The binder covered a surface of the Pseudomonas energy transducer TonB made up of a helical face, the strands beside it and a charged C-terminal tail. The starting design was a helical minibinder of 91 residues.

Target sequence: PQPPKPVEKKPEPPKEKPSEEPPSDTPPTQAPPQKSAQPSPGPSPQQLAAKASWEGTLLAHLQKYKKYPPGAQARGKEGLNRLKFVVDAEGNVLSYELVGLSGNADLDRATLDMIRRAQPLPKPPADMVKSGSIEIVAPFVYNIEKRRR

Starting binder: MSEEEEEEREELEELFEKIERILDILEENGIKNASEVLWALFFNFFGNELLQKIYMDLLEKAYKSGQDLSLREVYEAIAEFEKIIYEEEED

Co-folded model of the target and the binder:
Amino acid sequence: PQPPKPVEKKPEPPKEKPSEEPPSDTPPTQAPPQKSAQPSPGPSPQQLAAKASWEGTLLAHLQKYKKYPPGAQARGKEGLNRLKFVVDAEGNVLSYELVGLSGNADLDRATLDMIRRAQPLPKPPADMVKSGSIEIVAPFVYNIEKRRR
Amino acid sequence: MSEEEEEEREELEELFEKIERILDILEENGIKNASEVLWALFFNFFGNELLQKIYMDLLEKAYKSGQDLSLREVYEAIAEFEKIIYEEEED
Repeated sequence: PQPPKPVEKKPEPPKEKPSEEPPSDTPPTQAPPQKSAQPSPGPSPQQLAAKASWEGTLLAHLQKYKKYPPGAQARGKEGLNRLKFVVDAEGNVLSYELVGLSGNADLDRATLDMIRRAQPLPKPPADMVKSGSIEIVAPFVYNIEKRRR
Repeated sequence: MSEEEEEEREELEELFEKIERILDILEENGIKNASEVLWALFFNFFGNELLQKIYMDLLEKAYKSGQDLSLREVYEAIAEFEKIIYEEEED
């Protein structure tokens, strides 16, 4: 007697949240099997997480090539520049240009040298390079660490 | 207080001073956009797992809301980072 217990307690939807969008069964027209291949517009949570993860990976990669110019460092020169660079799906930098200068030519050259030496960059997620490349504009800050004393 | 706790405290103070200096440089250059502030902070500190996690959380929030993060949100995230390091016990 396999069902000595009524299953009235275990109806599937004690929690409708799990399948309110009925994966597709209930929302009939919402997810016809053949139309499920239609991607929805707009970024999904998975796409957003991939973008954030790629940017974190990119930052870690660039930090390995960051170099504070010794002369500027010795003279206490600090500042920030802004670099625009275009990255293809393989991580190659197709172009780069400073769109904001630091006021110190050595710091500006350091950022340009960094992006050149860092190639290839981590590959962007496919969703970010649908047009073949992605353009990034980012600030790069040079500050003096206070460990001399 | 043990020497281990004193050393951790000094490391936190140094980290906080560096964060403040970078924020000063950003302000001097008119940078007010939270995503650029986050980028600049994390470029200089990447390698710290808590900061990386904070960065990813804040970026994800900004993308979900469709808005840039405010400087207030950045400061709140940094304060949460500091609170996590300081609170060994919350009960």

All structures and outcomes here came from prediction, and no affinity was measured. Each trial was compared with the working design, the best so far. Target residues are marked as TonB's, and all others belong to the binder.

Trial 1 combined Lys18Asn in helix 1 with Phe42Met in helix 2. Lys18 had formed a salt bridge with TonB's Glu145, and Phe42 had rested on TonB's Leu59. The pair gave a predicted gain and became the working design. In a shifted pose, Asn18 hydrogen-bonded to TonB's Lys146 backbone, while Met42 only grazed the leucine. A short amide may suit the tail's exposed backbone, though neither substitution was tested alone.

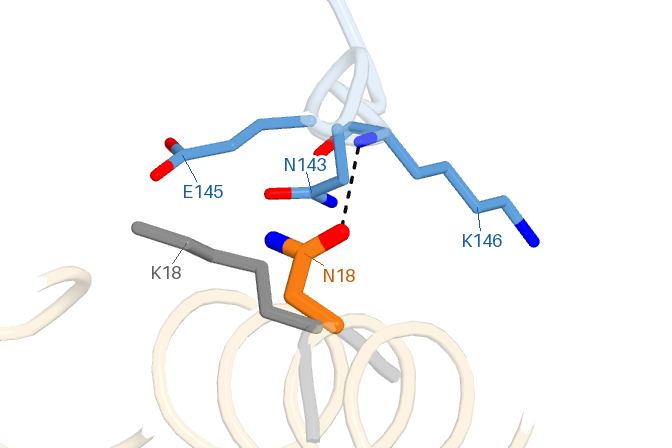
Lys18Asn beside TonB's Glu145 and Lys146, with the old side chain gray, the new one orange and target residues blue. The close-ups each come from a single predicted structure, whose polar contacts are dashed; the text counts only contacts that most of the models share.

Trial 2 made Asn29Gly and Phe43Gln. Asn29 had touched TonB's Leu80, and Phe43 had lain against TonB's Leu59, Leu62, Gln63, Lys66 and Phe140. The variant ranked lower. Gln43 made new hydrogen bonds but left both leucines, and Gly29 kept little contact. The polar bonds probably did not repay the lost hydrophobic packing.

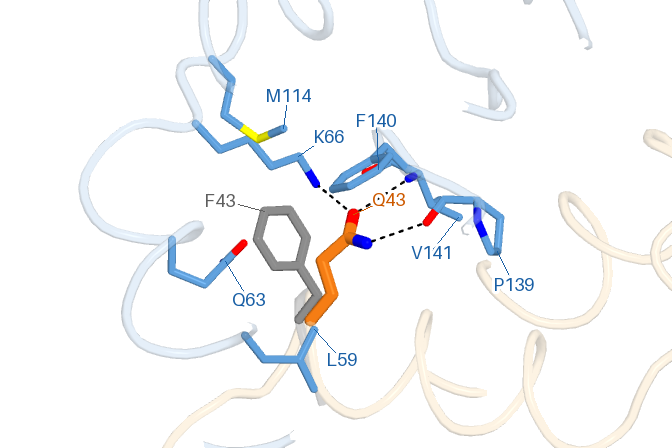
Phe43Gln among TonB's Leu59, Lys66, Pro139 and Phe140.

Trial 3 introduced Asn18His, Leu26Met, Trp39Phe and Phe45Thr. Asn18 had bonded to the tail, Leu26 had touched TonB's Leu80 and Val141, and Phe45 had brushed TonB's Glu145. Trp39 had bridged helix and strand, contacting TonB's Leu58, Leu59, Leu62 and Ala138 through Phe140. The predicted loss was large. Phe39 reached only one of those leucines and, lacking the indole NH, dropped a hydrogen bond to TonB's Pro139 backbone. That was a plausible cause, although His18 also gave up its backbone bond.

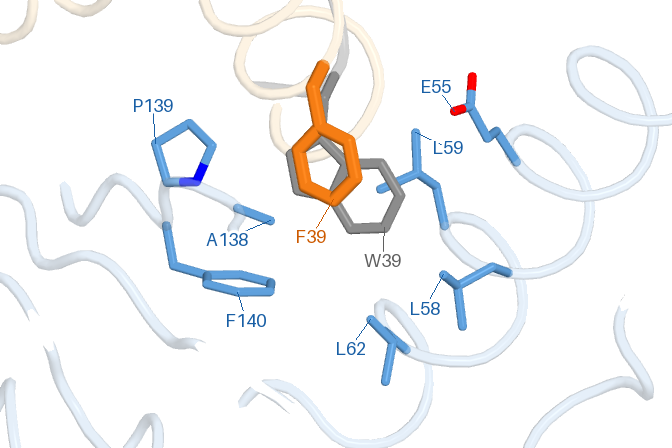
Trp39Phe between TonB's Leu58, Leu59 and Pro139.

In trial 4, Trp39His accompanied Asn44Asp, at the end of helix 2. Trp39 had filled the groove between helix and strand, while Asn44 had only skimmed TonB's Lys66, Val141, Asn143 and Glu145. This was computed to be strongly unfavorable. Asp44 gained a salt bridge with the lysine, but His39 hardly reached the target, suggesting that a small polar ring could not fill the groove.

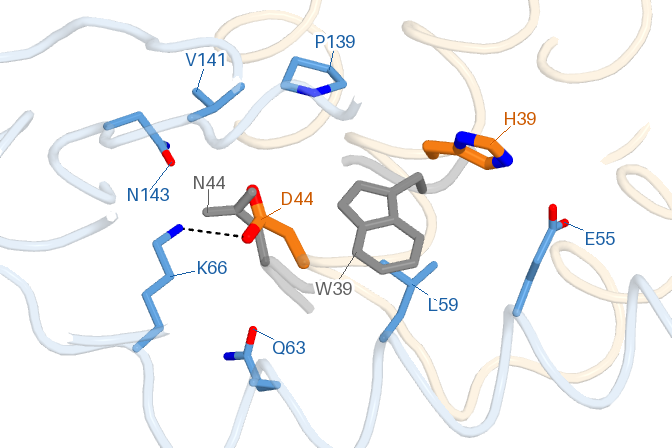
Trp39His and Asn44Asp near TonB's Leu59, Lys66 and Pro139.

Trial 5 paired Asn18Tyr with Phe46Met. Asn18 had held TonB's Lys146 backbone, and Phe46, in the loop after helix 2, had covered TonB's Leu59, Ala60 and Gln63. The design underperformed in silico. Tyr18 lost the hydrogen bond, and Met46 traded the glutamine for TonB's Gly56. Either change could have loosened the fit.

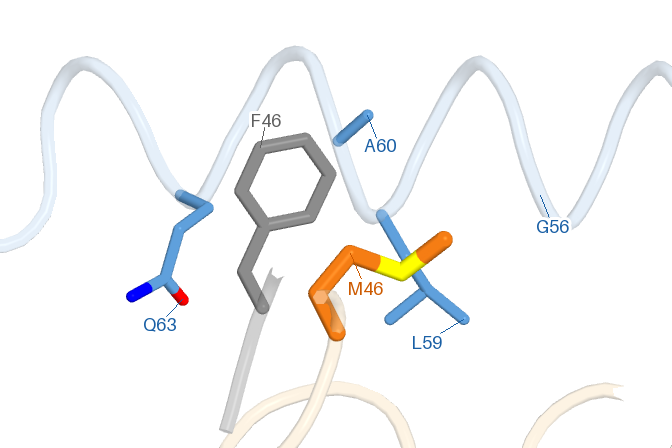
Phe46Met along TonB's Gly56, Leu59, Ala60 and Gln63.

Trial 6 brought together Glu14Asp, Ile31Val, Trp39Met and Phe43Gln. Glu14 had met TonB's Arg147 and Arg148, Ile31 had touched TonB's Arg82, and the two aromatics had occupied the groove. A predicted loss followed. The shorter Asp14 and Val31 made only glancing contact, and neither Met39 nor Gln43 reached TonB's Leu62. Thinner packing at several sites was the likely cost.

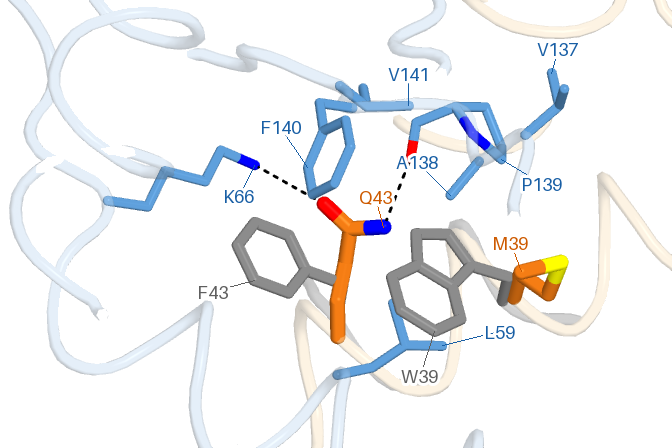
Trp39Met and Phe43Gln near TonB's Leu59, Pro139 and Phe140.

Trial 7 changed neighboring loop residues with Phe45Leu and Phe46Ser. Phe45 had been at the interface's edge, whereas Phe46 had lain on TonB's helix. The result ranked lower. Leu45 remained peripheral, and Ser46 seemed too small to cover the helical patch.

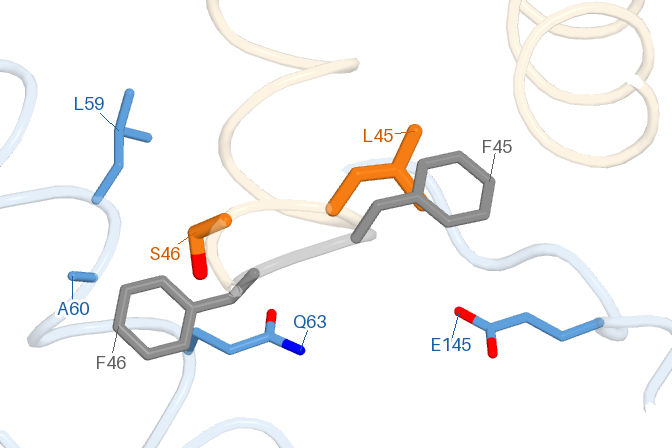
Phe46Ser and Phe45Leu with TonB's Leu59, Ala60, Gln63 and Glu145.

Trial 8 placed Glu10Trp and Ile22Leu in helix 1. Glu10 had paired with TonB's Arg149, and Ile22 had touched TonB's Val141 and Asn143. The variant outperformed the working design in silico and replaced it. Trp10 lay against TonB's Arg148 and Arg149, as aromatic rings often do with arginine, and Leu22 kept only the valine contact. As the pose shifted, Asn44 gained a hydrogen bond to TonB's Asn143. Any of these changes might have helped.

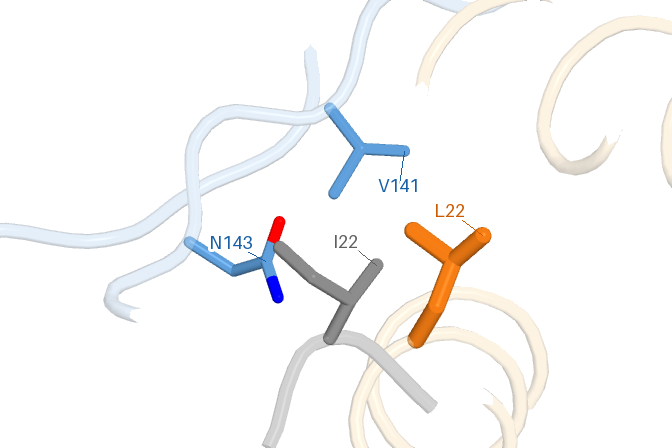
Ile22Leu beside TonB's Val141 and Asn143.

Trial 9 made Asn44Ala and Phe45Ala. Asn44 had hydrogen-bonded to TonB's Val141 backbone and Asn143, while Phe45 had scarcely met the target. The design ranked far lower. Ala44 could make neither bond, which probably freed the strand edge, and removing the neighboring ring may also have disturbed the binder's loop.

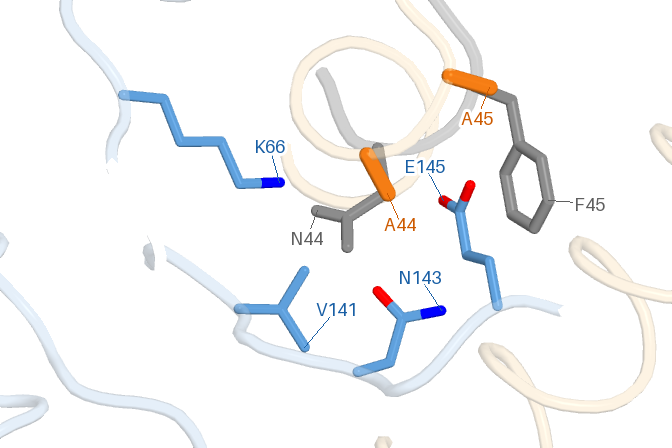
Asn44Ala and Phe45Ala near TonB's Val141, Asn143 and Glu145.

Trial 10 combined Glu14Asp, Ile25Met, Phe43Leu and Tyr63Val. Glu14 had formed a salt bridge with TonB's Arg147, and Ile25 had touched TonB's Leu80, Val141 and Asn143. Phe43 had sat in the groove, and Tyr63, in helix 3, on TonB's Pro45 and Leu48. The set was computed to be favorable and was carried forward. Asp14 bonded to TonB's Arg148 backbone, Met25 reached TonB's Gly79, and Leu43 and Val63 kept most of the old contacts. Leu26 and Ile31 now also met TonB's Pro139. Smaller hydrophobic residues may have let the binder settle differently, but no single substitution could be credited.

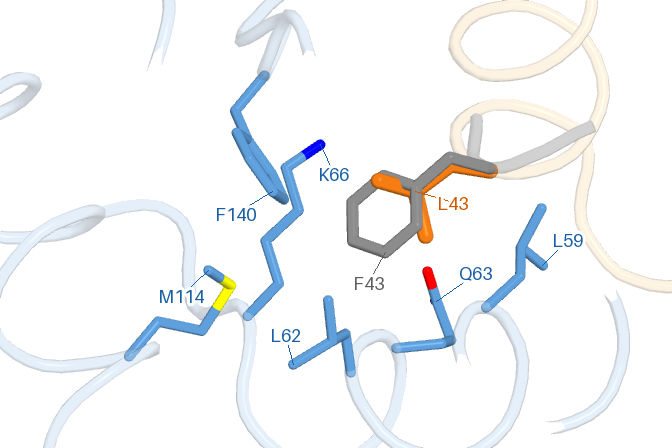
Phe43Leu among TonB's Leu59, Gln63, Lys66 and Phe140.

Trial 11 carried Arg21Lys, Asn44Ala, Leu51Met and Val74Ala. Arg21 had bound TonB's Glu78 and Ile144 backbone, Asn44 had held the strand edge, and the other two had no steady target contact. A large predicted loss resulted. Lys21 preserved both polar links, so suspicion fell on Ala44's missing hydrogen bonds, though effects within the binder remained possible.

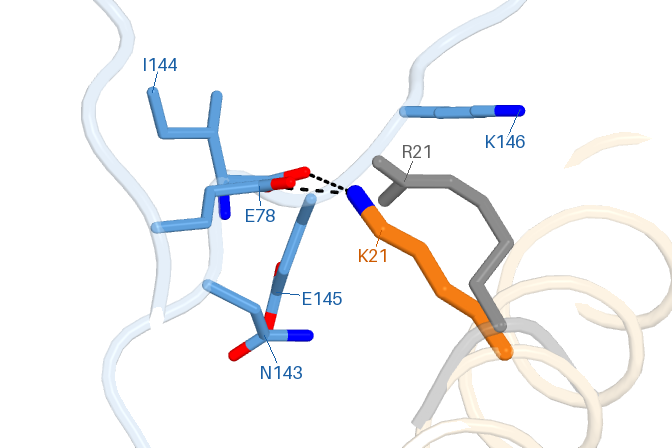
Arg21Lys beside TonB's Glu78, Ile144 and Lys146.

Trial 12 made Glu13Gln, Met42Ser, Leu43Trp and Phe46Met. Glu13 had paired with TonB's Arg148, and the other three had lined TonB's helix from Leu59 to Lys66. The combination was computed to be unfavorable. Trp43 contacted more of the groove, but Gln13 lost the salt bridge, Ser42 withdrew, and Met25 slipped off TonB's Val141 and Asn143. Added bulk at one site apparently did not offset losses elsewhere.

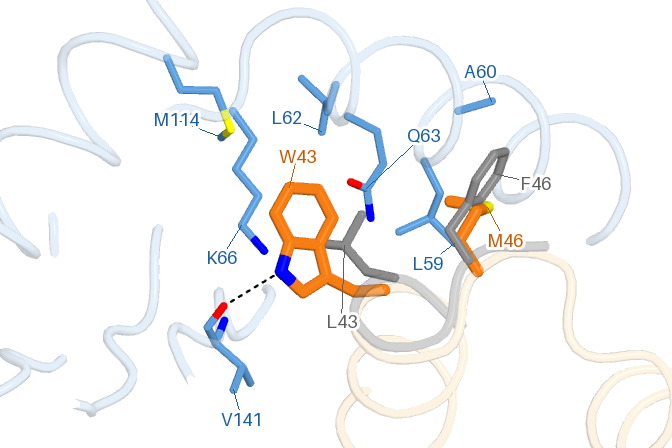
Leu43Trp and Phe46Met near TonB's Leu59, Leu62, Gln63 and Lys66.

Trial 13 joined Trp39Met to Leu71Lys. Trp39 had spanned the groove, while Leu71, in helix 4, had been away from the interface. The variant underperformed badly in silico. Met39 lost the backbone bond and contact with TonB's Leu58, Leu62 and Phe140. Lys71 stayed clear of the target, but its charge may have upset the binder's own packing.

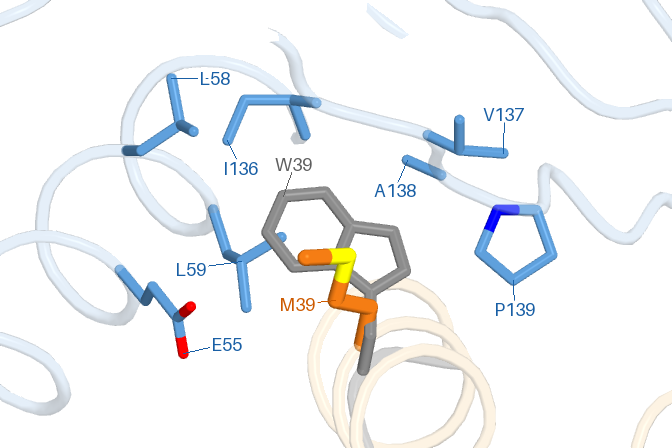
Trp39Met between TonB's Leu58, Leu59 and Pro139.

Trial 14 tried Trp39Met with Arg21Lys, replacing the groove's tryptophan and the partner of TonB's Glu78. It ranked lower. Lys21 again kept its polar links, and Met39 again covered less of the groove, making the missing indole the likelier cause. The milder drop than in trial 13 hinted that Leu71Lys had carried its own cost.

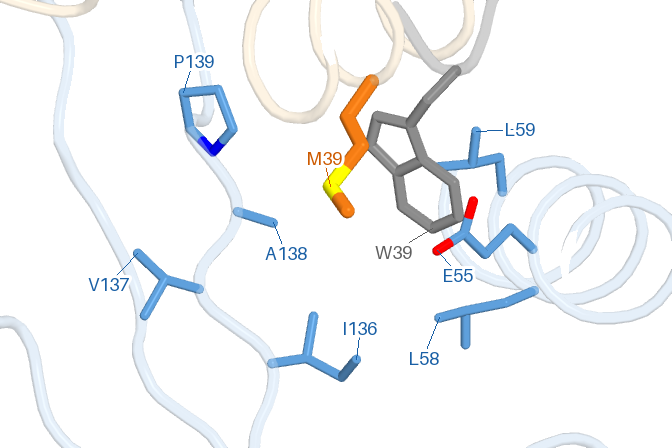
Trp39Met facing TonB's Leu59, Ala138 and Pro139.

Trial 15 tested Ile31Met and Phe45Met, both in loops. Ile31 had nestled against TonB's Leu80, Arg82 and Pro139, and Phe45 had brushed the tail. The predicted loss was large. The variant could not be placed reliably on the target, so there were no contacts to explain it.

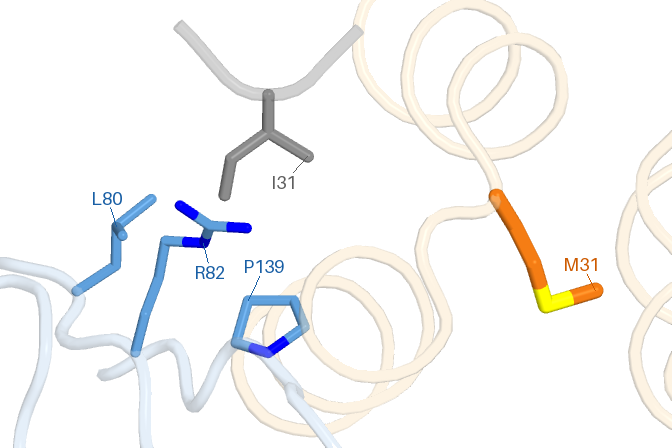
Ile31Met near TonB's Leu80, Arg82 and Pro139, with the variant laid onto the earlier design's pose.

Trial 16 introduced Asn29Gln and Gly47Gln. Asn29 had touched TonB's Leu80, and the loop residue Gly47 had no lasting target contact. The pair underperformed in silico. Contacts hardly changed and offered no explanation, though the loop may have needed glycine's flexibility.

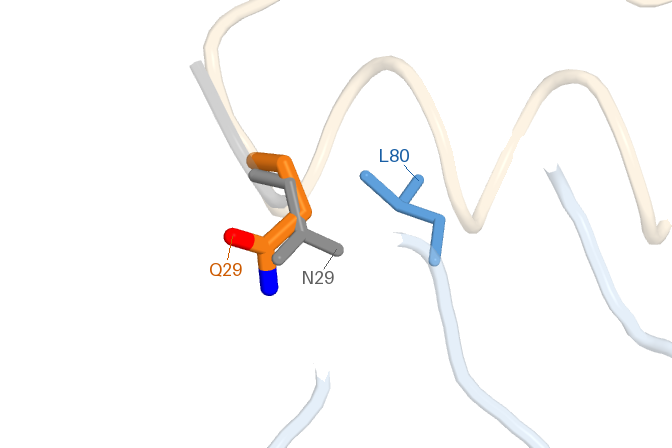
Asn29Gln beside TonB's Leu80.

Trial 17 made Asn44Leu and Phe46Lys. Asn44 had bonded to the strand edge, and Phe46 had covered TonB's Ala60 and Gln63. This was computed to be highly unfavorable. Leu44 touched the same partners without hydrogen bonds, Lys46 left the alanine, and Trp39 lost its backbone bond. Each new side chain seemed to have the wrong polarity for its site.

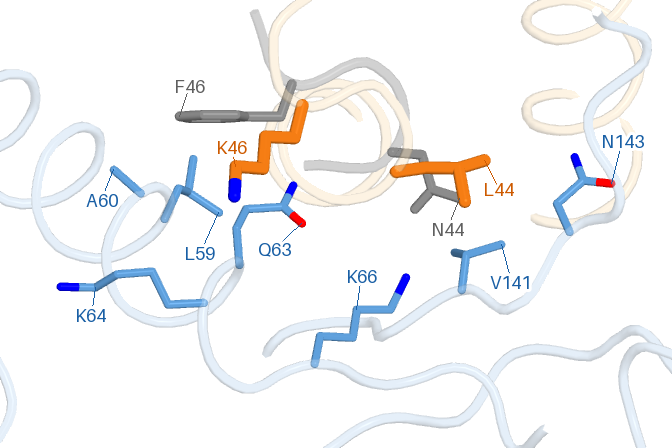
Asn44Leu and Phe46Lys near TonB's Ala60, Gln63, Val141 and Asn143.

Trial 18 paired Asn18Thr with Gly66Asn. Asn18 had engaged TonB's Glu145 and Lys146, while the loop residue Gly66 had made no steady target contact. The variant ranked much lower. Thr18 kept both interactions, and Asn66 only grazed the target. The pose shifted and Asp14 left TonB's Arg147, but these changes hardly explained so large a drop.

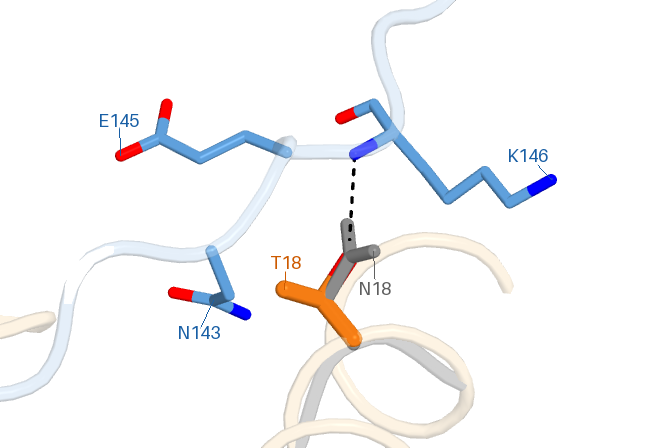
Asn18Thr near TonB's Glu145 and Lys146, with the old binder laid onto the new pose.

The best design was that of trial 10, which ranked far higher than the start and had a confidently predicted interface. It carried Glu10Trp, Glu14Asp, Lys18Asn, Ile22Leu, Ile25Met, Phe42Met, Phe43Leu and Tyr63Val.

Final binder: MSEEEEEERWELEDLFENIERLLDMLEENGIKNASEVLWALMLNFFGNELLQKIYMDLLEKAVKSGQDLSLREVYEAIAEFEKIIYEEEED

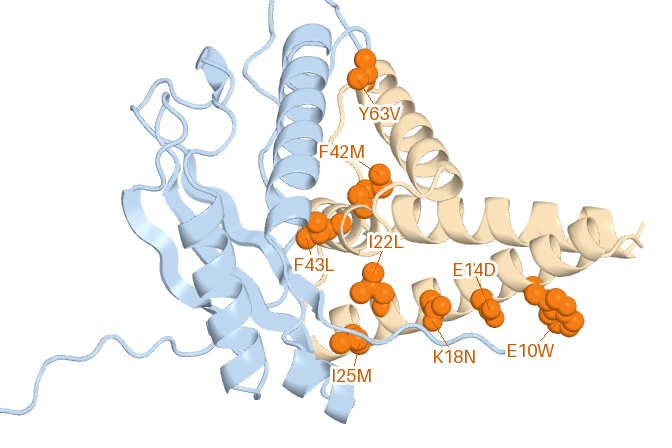
The final complex, with TonB pale blue, the binder pale orange and side chains that differ from the start as orange spheres.

Although substitutions always came in groups, the predictions favored a consistent arrangement. Trp39 filled the groove between TonB's Leu59 and Pro139 and bonded to its backbone, with a hydrophobic Leu43 alongside, Phe46 on the helix and Asn44 bonding to the strand edge. Leu22, Met25, Leu26 and Ile31 supplied nonpolar cover for the strands. Along the tail, the predictions favored Asn18 and Asp14 for backbone hydrogen bonds, Trp10 against arginine, and Glu13 and Glu17 opposite TonB's Arg148. Arg21 and Glu36 complemented TonB's Glu78 and Arg82. They argued against replacing Trp39, Asn44 or Phe46, putting glutamine at position 43, or casually altering Ile31, Phe45, the loop glycines or hydrophobic residues away from the interface.